Redesigning a minibinder against SecB

The target is the protein-export protein SecB from Rhizorhabdus wittichii.

Target sequence: MSEETGAADTLTNGEDHLPQVALIAQYVKDLSFENPSAPGIYQAPEQPKIDVQFNIGSQQAGEDVYEVALKIEIKATQGDLTAYAVELVYAGLFGIRNVPEEHLPPFLLAEAPRLLFPFARRVAADAIRDGNFPSLVLEPIDFGALYMQQAEQQTALAESQPAGEA

Starting minibinder: RIERESDSIIRLIIEASYRDPRGQSIRLVLSIYAPVSSSLEAVAEAAREFLAQFPLPEEARREAERQIREALRQ

The two are predicted to dock like this:
């Protein structure tokens, strides 16, 4: 609200009552990745079935400080085999002052997880990609980059054959 | 649906199943844990906002919304 009346004196007093929200830190609390059926799984014929569970919660971590946690559990199976499993707890620490209690849940339950999810998504997707599995369903496919990578790989293979003798 | 997790915490649970652009079968479960004093509409809106980040097929979106509305009724 830009209607601050009583400028200099009341501005200081008015600011003591304004809602204040700040992201203090964000961090991985827990990350595990398992690739239990490698390397045979890479030739398995079944299409992957992927179970993704999200758990969103928060807890007070101090005076005017809340931790919001986004837990992501992903299990991919192909037939009876587990292809990979990811467990990630990604959290943000928020300083929150002068927010009425009835307005706190919309921030902690919606705004904070929305802010954290892109970062958590990247952490999980990186683990899956490093396990030599297709990109996570939670990321857009970059077909242009995939095409260029394929073209460069074919070129590199052709060039390496004449130079590849040891 | 909504379940009471404790004397002070409720849990809203929403499920969606769909096929991603690569043809992979996805089962997604979202759980939001909130104080029992929370507005159920605020919790439901939080679920909608989080699910909006996914490219859900229209049928899956309608089913998720049906689950949210059913949870608001009980």
């Amino acid at each position: 609200m830009s209607e601050e009346t009583g400028a200099a004196d009341t501005l200081t007093n008015g600011e003591d009552h304004l809602p204040q929200v700040a992201l203090i830190a964000q961090y991985v609390k827990d990350l595990s990745f398992e690739n239990p059926s490698a390397p045979g799984i890479y030739q398995a014929p079944e299409q992957p079935k992927i179970d993704v569970q999200f758990n969103i919660g928060s807890q007070q971590a101090g005076e005017d400080v809340y931790e919001v946690a986004l837990k992501i559990e992903i299990k991919a199976t192909q037939g009876d085999l587990t292809a990979y499993a990811v467990e990630l707890v990604y959290a943000g620490l928020f300083g929150i002052r002068n927010v009425p209690e009835e307005h706190l849940p919309p921030f902690l339950l919606a705004e904070a997880p929305r802010l954290l999810f892109p970062f958590a998504r990247r952490v999980a997707a990186d683990a899956i990609r490093d396990g030599n599995f297709p990109s996570l369903v939670l990321e857009p496919i970059d077909f242009g980059a995939l095409y260029m990578q394929q073209a460069e790989q074919q070129t590199a293979l052709a060039e390496s054959q004449p130079a590849g003798e040891a | 649906r909504i379940e009471r997790e404790s004397d002070s915490i409720i849990r809203l649970i929403i499920e969606a199943s769909y096929r991603d652009p690569r043809g992979q079968s996805i089962r997604l479960v979202l759980s939001i844990y909130a104080p029992v004093s929370s507005s159920l509409e605020a919790v439901a809106e939080a679920a909608r906002e989080f699910l909006a980040q996914f490219p859900l097929p229209e049928e899956a979106r309608r089913e998720a919304e049906r689950q949210i509305r059913e949870a608001l009724r009980q």

Every structure and every change in binding described here comes from a computer prediction, and none has been measured.

1. Q: What happens when the starting binder takes R22K and R27A? A: The calculation strongly disfavors this mutant. Binder loop residue 22 loses its hydrogen bond to target Ser135, and residue 27, on the binder's third strand, loses its salt bridge to target Asp51. The backbone at 27 now pairs with target Pro48 and Ile50 instead of Ile50 and Val52, which suggests that the strand has slipped. Either replacement could be responsible.

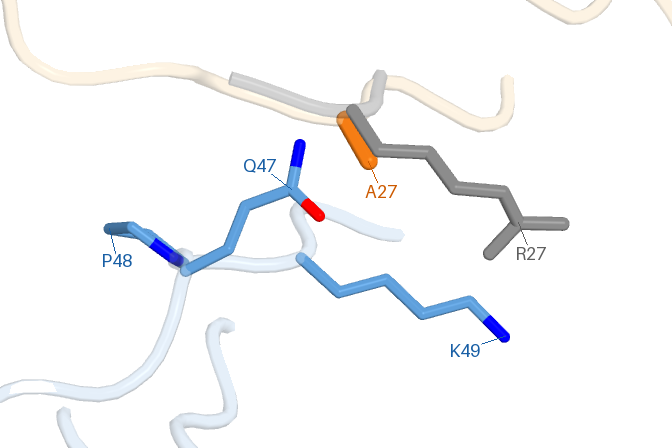
R27A near target Gln47, Pro48 and Lys49, with the old binder laid onto the new pose, the old side chain gray, the new one orange and target residues blue. Dashes in these pictures mark polar contacts in a single prediction; the text counts only contacts that most of the models share.

2. Q: How does Q24W, early in the binder's third strand, fare? A: It is favored and becomes the running best. The glutamine lay against target Ile50, while the tryptophan also reaches Pro48 and Pro134. Its broad ring probably covers enough nonpolar surface to outweigh the contact lost between binder Asp20 and target Val137.

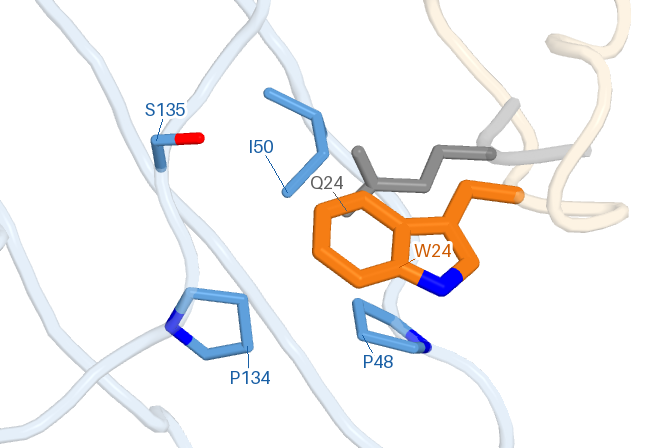
Q24W with target Pro48, Ile50, Pro134 and Ser135.

3. Q: What comes of adding D20W, V29W, L30Y and Q53E? A: The mutant is heavily disfavored. The binder shifts, and its residues 29 and 30 leave the target's Val52 to Ile56 stretch for the region of Gln20 to Leu23. Binder residue 53 trades target Phe117 for a salt bridge with Arg97, while Trp20 finds no steady partner. Added bulk on the pairing strand may contribute, but no single replacement can be blamed.

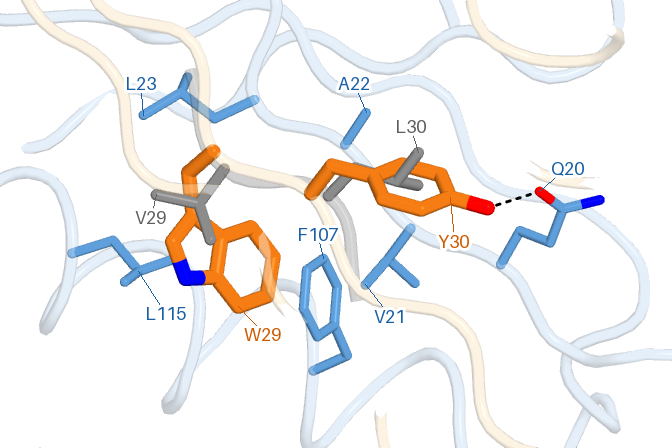
V29W and L30Y, with the old binder laid onto the new pose, among target Gln20, Val21, Ala22, Leu23, Phe107 and Leu115.

4. Q: What about D20P together with F50G? A: The calculation disfavors the pair. Phe50, on the binder's first helix, nestled among target Phe54, Ile56, Leu70 and Phe117, whereas glycine only grazes the first two. Emptying this hydrophobic patch is the likely cost. Binder residue 20 has no steady target contact either way, although proline could disturb the second strand, where it sits.

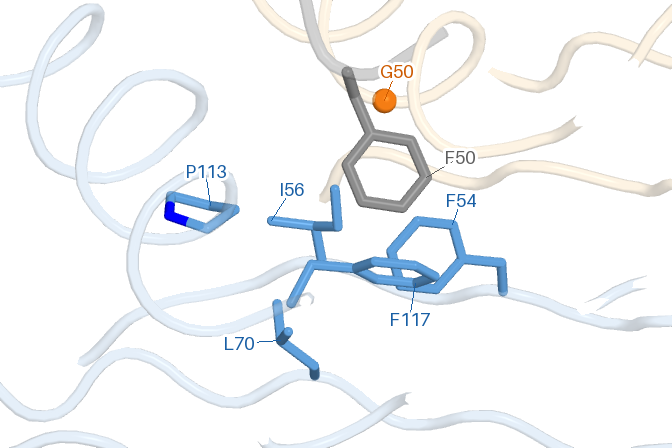
F50G with target Phe54, Ile56, Leu70, Pro113 and Phe117.

5. Q: What does the loop replacement P21R do? A: The calculation has no clear preference, so the running best keeps its proline. That residue had no steady target contact here, and arginine merely brushes target Ile141. Binder Asp20 regains its contact with target Val137, with no evident benefit.

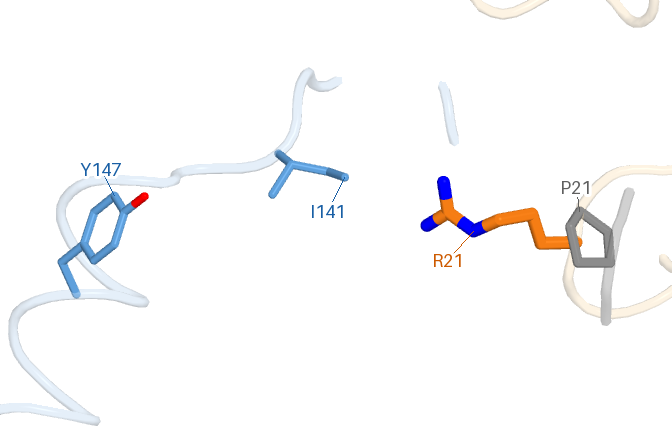
P21R with target Ile141 and Tyr147.

6. Q: How do A34K and E49L compare with the running best? A: They are disfavored. Binder Ala34, on the third strand, rested against target Leu109, which the lysine hardly reaches. Binder helix residue 49 only skims target Ala110 and Arg114 before and after. A long, charged side chain may suit the Leu109 surface poorly, though binder Trp24 also loses target Ile50 and the two replacements are not tested apart.

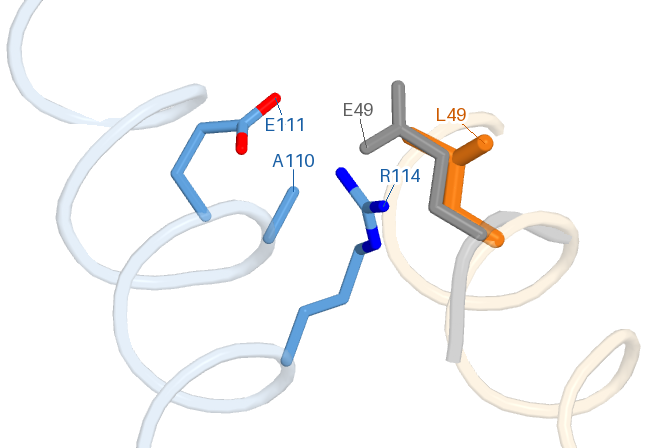
E49L with target Ala110, Glu111 and Arg114.

7. Q: What is the effect of L30R, midway along the binder's third strand? A: It is strongly disfavored. Leucine sat against target Ile56, and with arginine the binder can no longer be placed reliably, so there are no new contacts to interpret. A reasonable inference is that this hydrophobic part of the interface cannot accommodate a charge.

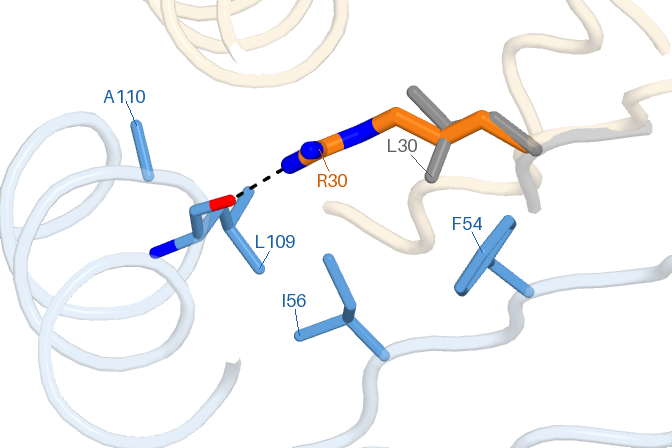
L30R with target Phe54, Ile56, Leu109 and Ala110.

8. Q: And L30A at the same position? A: The calculation disfavors it too, though less severely. Alanine loses target Ile56 and makes only glancing contact with target Phe54. Binder Ile32 also comes away from Ile56, and binder Trp24 from target Ile50. Being nonpolar seems insufficient here, as the side chain apparently needs some size as well.

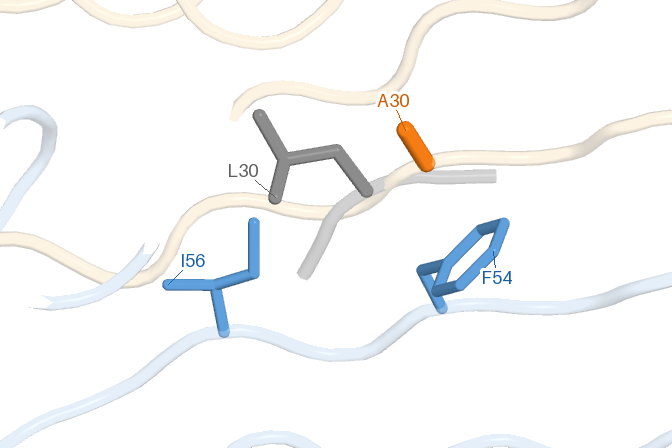
L30A with target Phe54 and Ile56.

9. Q: Where do R22W and R27K lead? A: This mutant is disfavored by a wide margin. Binder residue 22 exchanges a hydrogen bond to the backbone of target Ser135 for contacts with Leu146 and Gln150. Binder Lys27 preserves the strand pairing but, despite its positive charge, forms no salt bridge to target Asp51. As in the first mutant, both arginines go at once, so their contributions cannot be separated.

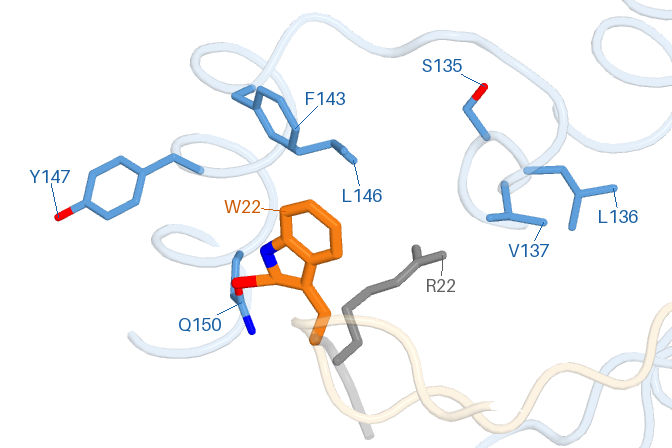
R22W with target Ser135, Leu136, Val137, Phe143, Leu146, Tyr147 and Gln150.

10. Q: How does A46E, in the binder's first helix, turn out? A: The calculation heavily disfavors it. Alanine fitted against target Leu109 and Ala110, while glutamate lies against Pro106 and Ala110. These nonpolar neighbors offer a carboxylate nothing to pair with, so both its charge and its size may count against it.

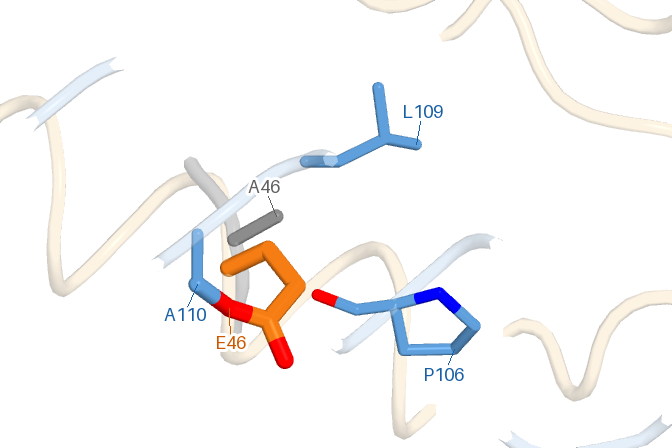
A46E with target Pro106, Leu109 and Ala110.

11. Q: What follows from S25E and V29T, both on the binder's third strand? A: The pair is favored and joins Q24W in the running best. Both positions keep their backbone hydrogen bonds, with 25 still against target Lys49 and 29 against target Gln53. Glutamate may complement the lysine's charge, and threonine may suit the polar glutamine. Neither gains a contact, however, and binder Ala34 loses target Leu109, so the contacts do not explain the result.

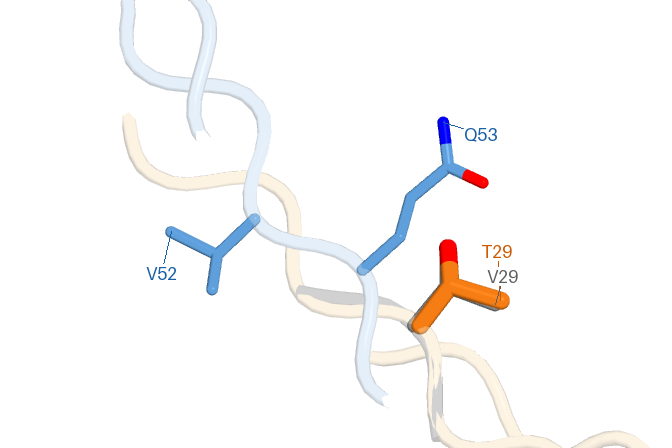
V29T with target Val52 and Gln53.

12. Q: What happens with R22M and E25D? A: The mutant is disfavored. Binder Met22 leans on target Leu136 in place of the arginine's hydrogen bond to Ser135. Binder Asp25 makes backbone hydrogen bonds with target Pro48 and Ile50 but no longer lies along Lys49. The shorter acid may lack the reach, or losing the arginine may matter more.

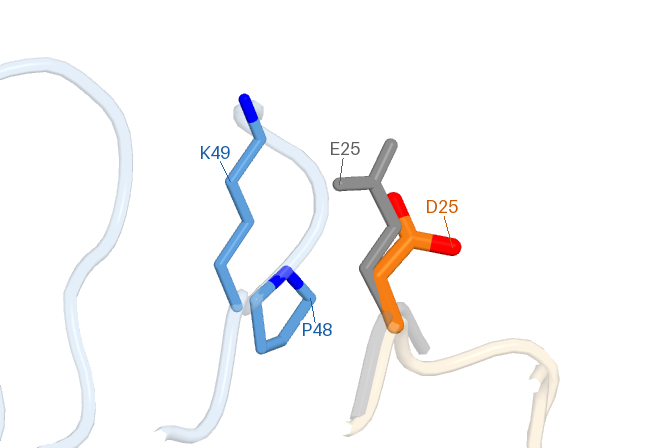
E25D with target Pro48 and Lys49.

13. Q: How does the combination of S31N, A42I, E49I and F54L fare? A: The calculation favors it, and all four enter the running best. Binder Asn31 keeps the strand pairing and adds a hydrogen bond to the backbone of target Phe54. On the binder's helix, Ile42 settles against target Pro105 and Pro106, where alanine scarcely reached, and Ile49 rests on target Arg114, giving up a salt bridge to it but removing a like charge near target Glu111. Binder loop residue Leu54 retains target Phe54 and Phe117 while losing Leu138. Fuller packing, the added hydrogen bond and less repulsion could all help, but none is isolated.

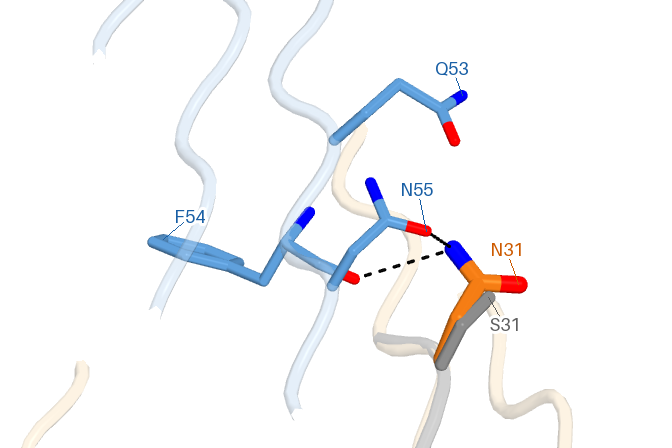
S31N with target Gln53, Phe54 and Asn55.

14. Q: What does L30Y do on its own? A: It is about neutral, and leucine stays. Tyrosine maintains the contact with target Ile56. Binder Ile32 and Phe50 pick up target Leu109 and Pro113 respectively, while binder Thr29 loses a hydrogen bond to target Gln53. A large uncharged residue seems acceptable here, so L30Y alone may not account for the third mutant, although the surrounding sequence has since changed.

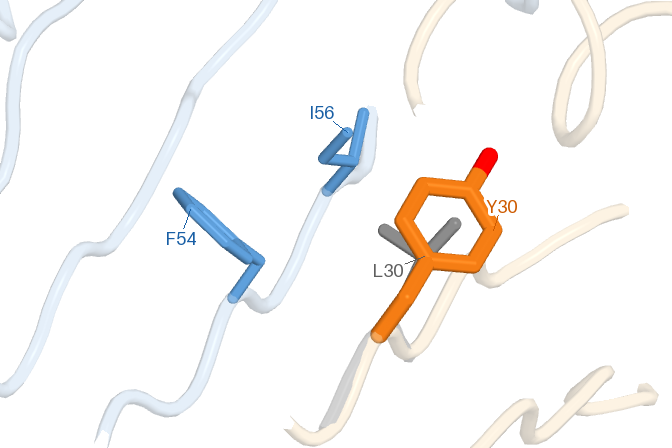
L30Y with target Phe54 and Ile56.

15. Q: What is the result of Y18F, R22M, N31D and Y33Q? A: The set is disfavored. Binder residue 22 loses the backbone hydrogen bond it now has with target Gln47. Binder Asp31 swaps the extra bond to target Phe54 for one to Asn55, while binder Gln33 keeps its backbone pairing but loses the tyrosine's packing and hydrogen bond with Asn55. Binder residue 18 has no steady target contact in either form, so the other three are likelier causes.

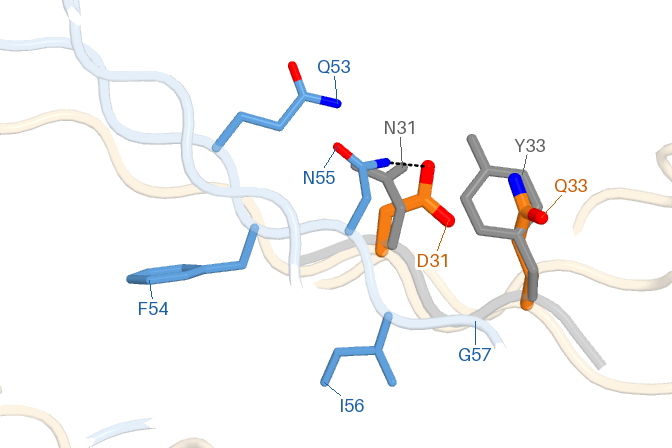
N31D and Y33Q with target Gln53, Phe54, Asn55, Ile56 and Gly57.

16. Q: What about L28M, Y33F, A46M and F50L? A: The calculation strongly disfavors them. Binder Met28 keeps the leucine's partners, target Val52 and Phe54, but binder Phe33 lacks the hydroxyl to bond with target Asn55. Binder Met46 trades target Leu109 for Pro106, as glutamate did. Binder Leu50 keeps target Ile56 but leaves Phe54, Leu70 and Phe117 for Ala110 and Pro113. The helix face stays hydrophobic, which suggests that shape matters too, though the blame cannot be divided.

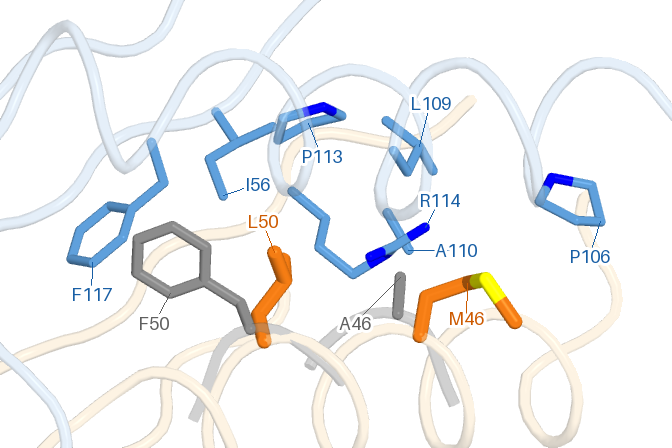
F50L and A46M with target Ile56, Pro106, Leu109, Ala110, Pro113, Arg114 and Phe117.

The overall best is the thirteenth mutant, carrying Q24W, S25E, V29T, S31N, A42I, E49I and F54L. The calculation strongly favors it over the starting binder, and its interface is predicted with confidence.

Final sequence: RIERESDSIIRLIIEASYRDPRGWEIRLTLNIYAPVSSSLEIVAEAARIFLAQLPLPEEARREAERQIREALRQ

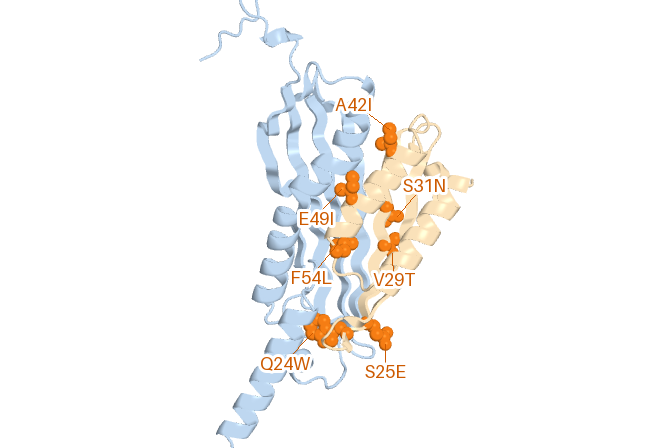
The whole final complex, with the target pale blue, the binder pale orange and the side chains that differ from the start as orange spheres.

So what does SecB want from a binder? The predictions favor a strand, binder residues 25 to 33, whose backbone pairs with target Ile50 to Ile56. Along it they prefer a broad aromatic at 24, against target Pro48, Ile50 and Pro134, and a sizable uncharged residue at 30, leucine or tyrosine, against target Ile56. The polar binder residues Glu25, Thr29, Asn31 and Tyr33 meet target Lys49, Gln53 and Asn55, though support for them comes only from grouped replacements.

Beside the strand, the predictions favor a closely fitting nonpolar helix face on the binder. This means a small Ala46 against target Leu109 and Ala110 and, again judging from grouped replacements, an aromatic Phe50 among target Phe54, Ile56, Leu70 and Phe117, with isoleucines at 42 and 49.

They disfavor arginine or alanine at binder position 30 and glutamate at 46. Every combination that removes binder Arg22, Arg27, Tyr33, Ala34 or Phe50 is also disfavored, so these are prudent to keep, even though the final model no longer shows the Arg27 salt bridge.